Designing a Minibinder Against a DUF86 Domain-Containing Protein

Target, a DUF86 domain-containing protein from Coriobacteriia: MKQVERDSRIITRMLEDIETLQERVAHFNLTAQSFADDRSFEGEIAFDATMNPLYRIVEDARHFSDEVTESMPEIPWHNIRGFRNIVAHGYWEIDRDAAWLIISDDIPVLAEALKSYRDERLEQ

Starting binder: ARRVDMYGAFGRAQLAQVLHILIPRVTDPDERRRLRRARRSPLRGEAPPTRAERRRARRLVRRHVRRYERAGHRLDRESVDFVLAALR

Co-folded model of the target and the binder:
Amino acid sequence: MKQVERDSRIITRMLEDIETLQERVAHFNLTAQSFADDRSFEGEIAFDATMNPLYRIVEDARHFSDEVTESMPEIPWHNIRGFRNIVAHGYWEIDRDAAWLIISDDIPVLAEALKSYRDERLEQ
Amino acid sequence: ARRVDMYGAFGRAQLAQVLHILIPRVTDPDERRRLRRARRSPLRGEAPPTRAERRRARRLVRRHVRRYERAGHRLDRESVDFVLAALR
Repeated sequence: MKQVERDSRIITRMLEDIETLQERVAHFNLTAQSFADDRSFEGEIAFDATMNPLYRIVEDARHFSDEVTESMPEIPWHNIRGFRNIVAHGYWEIDRDAAWLIISDDIPVLAEALKSYRDERLEQ
Repeated sequence: ARRVDMYGAFGRAQLAQVLHILIPRVTDPDERRRLRRARRSPLRGEAPPTRAERRRARRLVRRHVRRYERAGHRLDRESVDFVLAALR
């Protein structure tokens, strides 16, 4: 009961953060190249604004119960935890090419898995 | 599977970050060059390190993690273990 309610709140927050992330990618017209290579003042603003919701998503993911993570074996939970742990040492100097692939490839898959879990297990 | 875990985007970012933390503390130019080669990104079209290069990099990672910890700092052990596995 209490764990299900906690997992539900985490999923809701993560989906909101994913939406924010995707809206900012669109707002700044980001591409793989601009995300990694535009180190101008404006480029750094866009990078920071995009990474902030990503860091929140990754932080929240470590709080899930085993029930949640085991139901989504396609999500690389082990590497998400490792990434979160090592990034906590400092948020600067992230491999931006890898971060872009996380955002462009892994995040949409995570969003669909979270939505499916919510719709199948938590409501209706 | 195992290949995705070691070279997937999260794993790549994890490896790159561990090496980013260690490299600035390495004073020996040859050791620094070898760690930079292990940090090279296939996402930029750079040639992957050879087996011999990975073996030398693993020794240097172990050495400099030990030095980092003796200096009073801590690295996430799971991330260190991941990097050593990824460099096999």

All structures and effects on binding were computed, and none was measured.

Round 1. Taken on its own, Y7G was predicted to favor binding. The loop tyrosine had made no lasting target contact, whereas glycine grazed target P76, N79 and D106. The backbone of binder A9 and F10 gained hydrogen bonds to target D106, although binder R12 lost its salt bridge to target D95. Glycine may have let the start of helix 1 settle closer. This variant became the parent sequence.

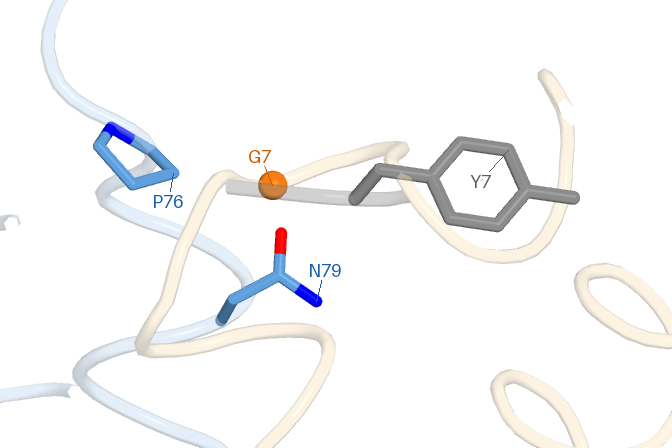
Y7G near target P76 and N79, with the old side chain gray, the new one orange and target residues blue. The close-ups each come from a single predicted structure, whose polar contacts are dashed; only those that persist from model to model count as bonds in the text.

Round 2. The M6V variant was predicted to bind far less strongly than the parent sequence. The loop methionine had only brushed target N79, and valine kept no stable contact. Binder S79 also lost its packing against target I86, but such small changes hardly explained the drop.

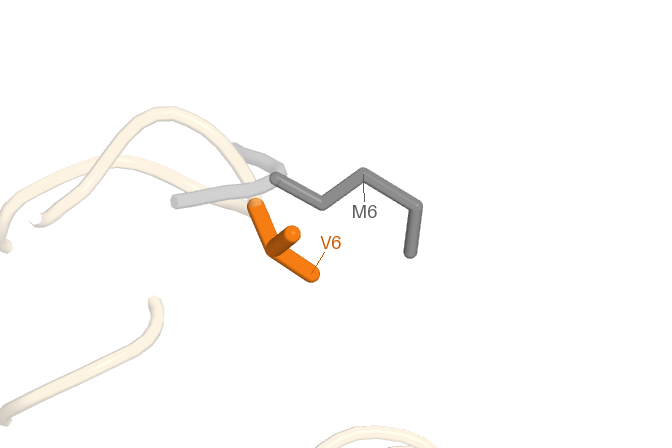
M6V, with no target residue close enough to draw.

Round 3. Under F10M/H20R/S79D, computed affinity fell sharply, and the binder could not be placed reliably. In the parent sequence, F10 of helix 1 had nestled among target V58, N79, I80, F83, I102 and D106. Binder H20 and S79 had hydrogen-bonded to the backbone of target E93 and G82, respectively. Any of the substitutions could have been responsible.

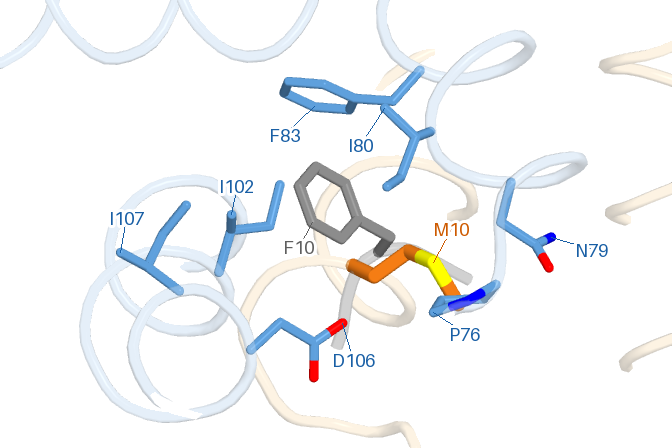
F10M, overlaid on the parent pose, with target P76, N79, I80, F83, I102, D106 and I107.

Round 4. On this prediction, L19F made essentially no difference to binding. Neither side chain at this helix 1 position held a contact with the target, which probably explained the tolerance. The parent sequence was retained.

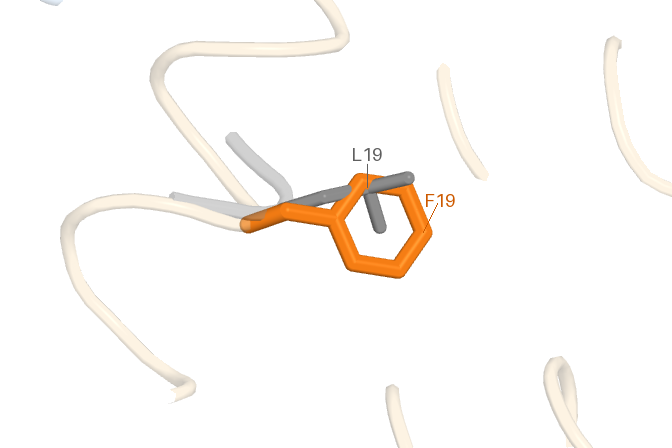
L19F, with no target residue within drawing range.

Round 5. The binder with R12Q was expected to bind about as avidly as the parent sequence. Arginine and glutamine alike just reached target L101 from helix 1, suggesting that the charge mattered little in this background. The substitution was not kept.

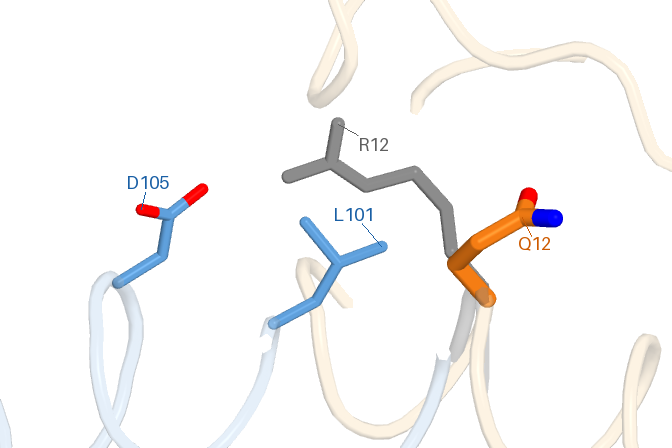
R12Q beside target L101 and D105.

Round 6. In the presence of A13Y, modelled binding was greatly diminished. Alanine in helix 1 had fitted against target F83, A98 and I102. Tyrosine kept those neighbors and added I86, V87, I94, D95 and A99. The longer reach probably meant crowding in a space suited to a methyl group.

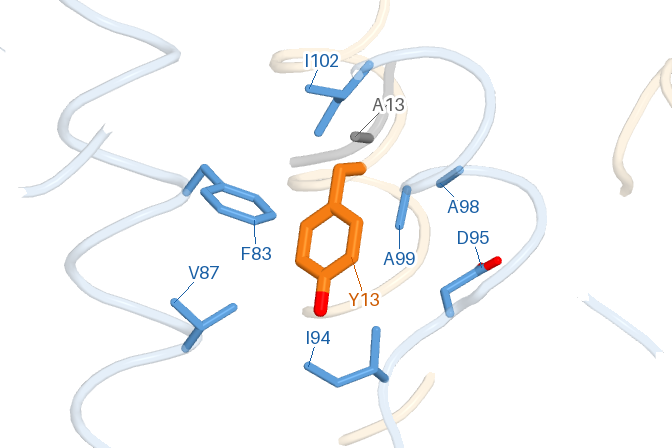
A13Y among target F83, V87, I94, D95, A98, A99 and I102.

Round 7. By itself, A13M was predicted to disfavor binding heavily. No dependable complex emerged to show what replaced alanine's contacts. Methionine is flexible and nonpolar, so size seemed a likelier problem than the rigidity or hydroxyl group of tyrosine.

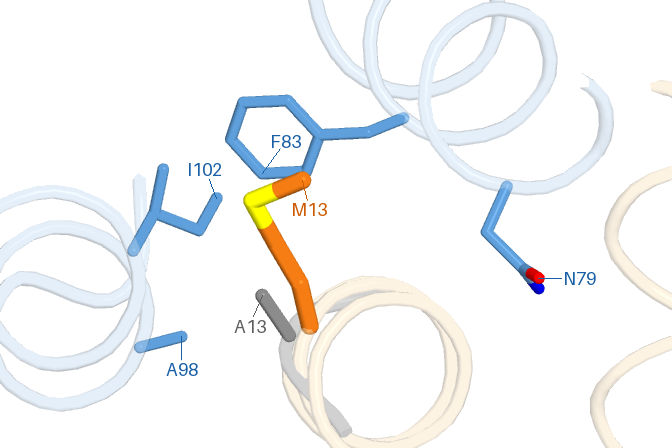
A13M, overlaid on the parent pose, with target N79, F83, A98 and I102.

Round 8. The F10L/Q17L/R44W variant was predicted to bind much less strongly than the parent sequence, and its placement was uncertain. Besides altering the well-packed F10, it removed the helix 2 salt bridge from binder R44 to target D97. It also replaced binder Q17, which had lain against target I86, V87 and I94 and hydrogen-bonded to the backbone of E93 and D95. The new side chains could not replicate that polar bonding, but their individual effects were not separated.

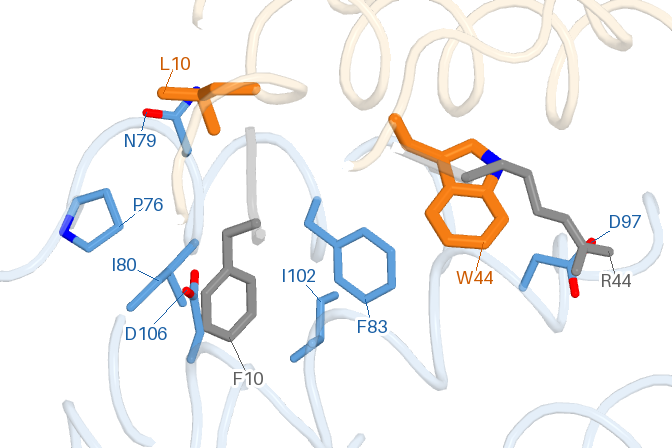
F10L and R44W, overlaid on the parent pose, with target P76, N79, I80, F83, D97, I102 and D106.

Round 9. Under A13Q, predicted affinity dropped steeply, with no trustworthy binding arrangement. Aromatic, aliphatic and polar replacements had now all fared badly, supporting the inference that the space by target F83, A98 and I102 admitted only a small residue.

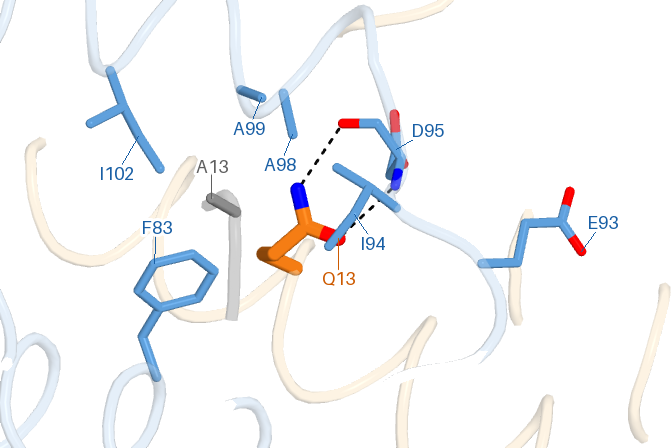
A13Q with target F83, E93, I94, D95, A98, A99 and I102.

Round 10. On this prediction, G11E made binding far weaker. Both residues only skimmed target N79 from helix 1. However, binder A9 and F10 lost their backbone hydrogen bonds to target D106, and F10 lost touch with target V58, while binder M6 gained packing. Glutamate may have disturbed the seating of the helix.

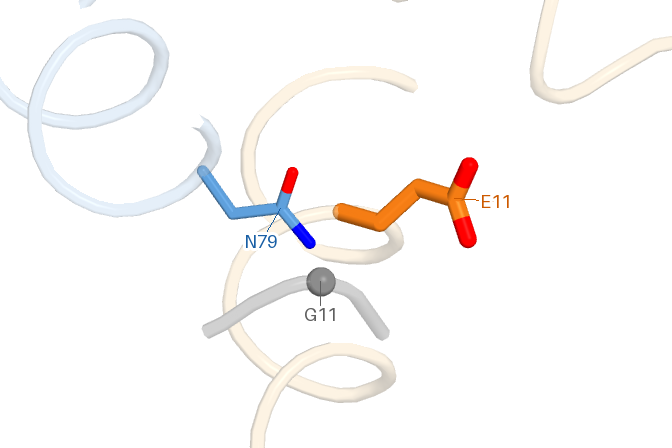
G11E next to target N79.

Round 11. The binder with M6Q/F10I/P42A was expected to bind more avidly than the parent sequence. Binder Q6 in the loop and A42 in helix 2 gave up faint contacts with target N79 and L101, respectively. Isoleucine 10 exchanged target V58 for P76, while keeping phenylalanine's other neighbors and the backbone hydrogen bond to D106. Binder Q17 gained packing against target F83 and D95, while A9 lost its bond to target D106. This round alone could not apportion the credit. All three substitutions entered the parent sequence.

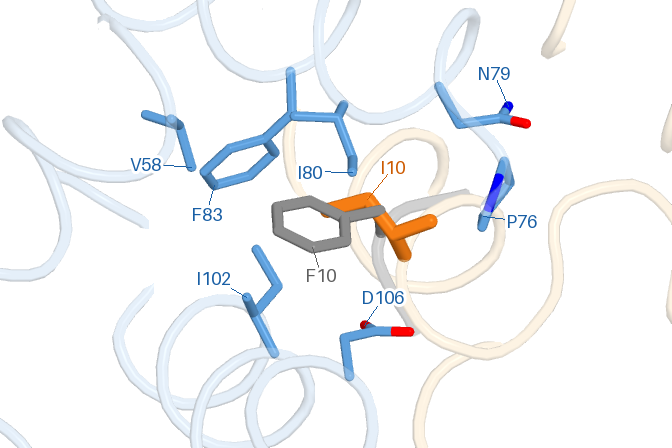
F10I among target V58, P76, N79, I80, F83, I102 and D106.

Round 12. With the reversion I10F, predicted binding was greatly diminished. The pose shifted, and phenylalanine missed target N79 and F83, which isoleucine had touched. Binder H20 and D76 lost their hydrogen bonds to target E93 and N85. Alongside binder Q6 and A42, the compact, branched isoleucine therefore seemed the better fit for this largely hydrophobic pocket.

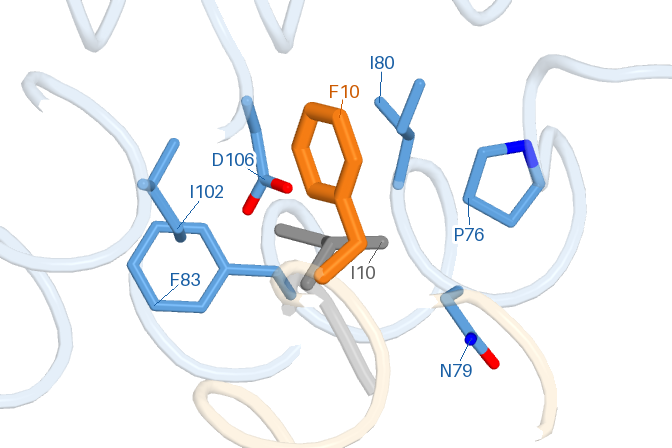
I10F with target P76, N79, I80, F83, I102 and D106.

Round 13. Taken together, V18D/R39Y/D76L were predicted to disfavor binding strongly, and no reliable pose was found. The substitutions put a charge where binder V18 had met hydrophobic target I86, removed the salt bridges from R39 in helix 2 to target D95 and D97, and removed the hydrogen bond from loop residue D76 to target N85. Each was a plausible cause.

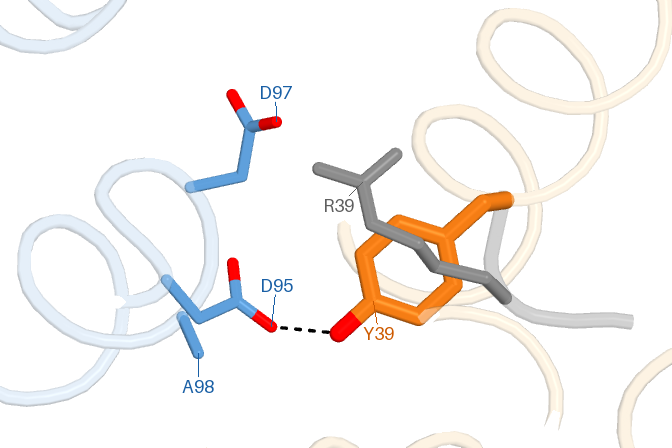
R39Y near target D95, D97 and A98.

Round 14. The A16E/R39L/F82M variant was predicted to bind far less strongly than the parent sequence, in no well-defined position. Binder A16 had sat at the edge of target D95 and A98, and binder F82 in helix 4 had rested against target N79. Adding glutamate near the acidic D95 and D97 while removing their arginine partner may have caused repulsion, though no substitution was tested alone.

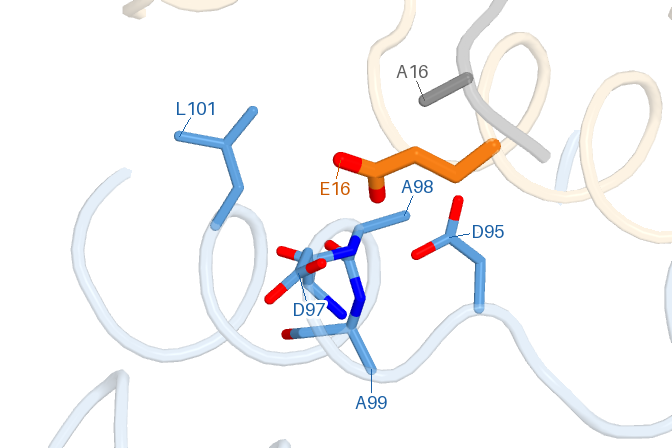
A16E, overlaid on the parent pose, with target D95, D97, A98, A99 and L101.

Round 15. Under L75V, computed affinity went down sharply. The loop leucine had made no persistent target contact, whereas valine met target Y91, as did binder Y68. Meanwhile, binder I10, Q14 and H20 lost their respective contacts with target F83, G82 and E93. The new packing apparently came at the expense of helix 1.

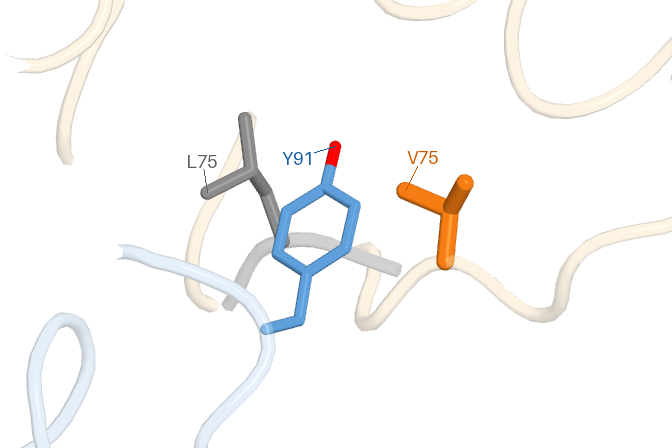
L75V beside target Y91, with the old binder overlaid on the new pose.

Round 16. On this prediction, Q6V made binding much weaker. Neither residue held a target contact, yet the pose moved, and binder I10 and Q17 both left target F83. Valine had fared badly here in both backgrounds, perhaps because branching near the backbone restricted the loop before helix 1.

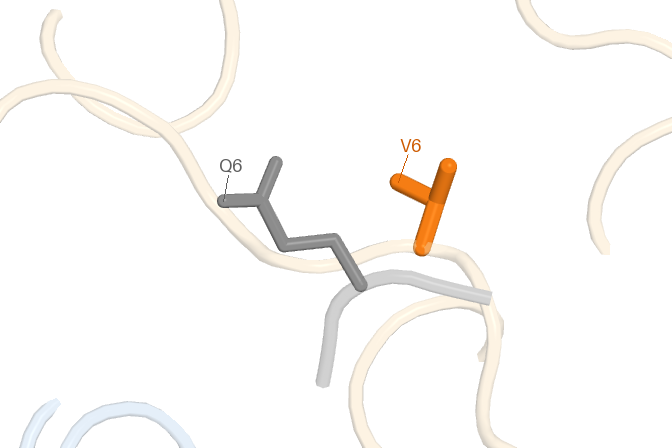
Q6V, with no target residue near enough to show.

The best design came from round 11, carried M6Q/Y7G/F10I/P42A, and was predicted to bind far better than the starting binder, with a confidently modelled interface.

Final sequence: ARRVDQGGAIGRAQLAQVLHILIPRVTDPDERRRLRRARRSALRGEAPPTRAERRRARRLVRRHVRRYERAGHRLDRESVDFVLAALR

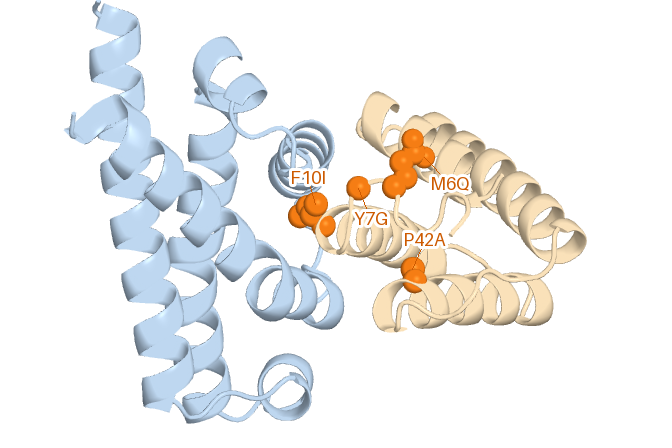
The final complex, with the target pale blue, the binder pale orange and side chains that differ from the start as orange spheres.

The predictions favored an interface carried by binder helix 1. Position 10 called for a hydrophobic side chain, preferably isoleucine in the final background, against target P76, I80, F83 and I102, with its backbone bonded to D106. Position 13 did best as alanine against target A98 and I102. Glycine was favored over tyrosine at position 7 and over glutamate at position 11.

The best model also used binder V18 against target I86, Q17 and H20 bonded to the backbone of target D95 and E93, R39 paired with target D95 and D97, and D76 and S79 bonded to target N85 and G82. These were changed only in combinations, so their individual importance remained uncertain. Positions 12 and 19 tolerated the substitutions tried. The predictions argued against bulk at position 13, valine at positions 6 or 75 and, more tentatively, replacing the polar partners of the target's acidic patch with nonpolar residues.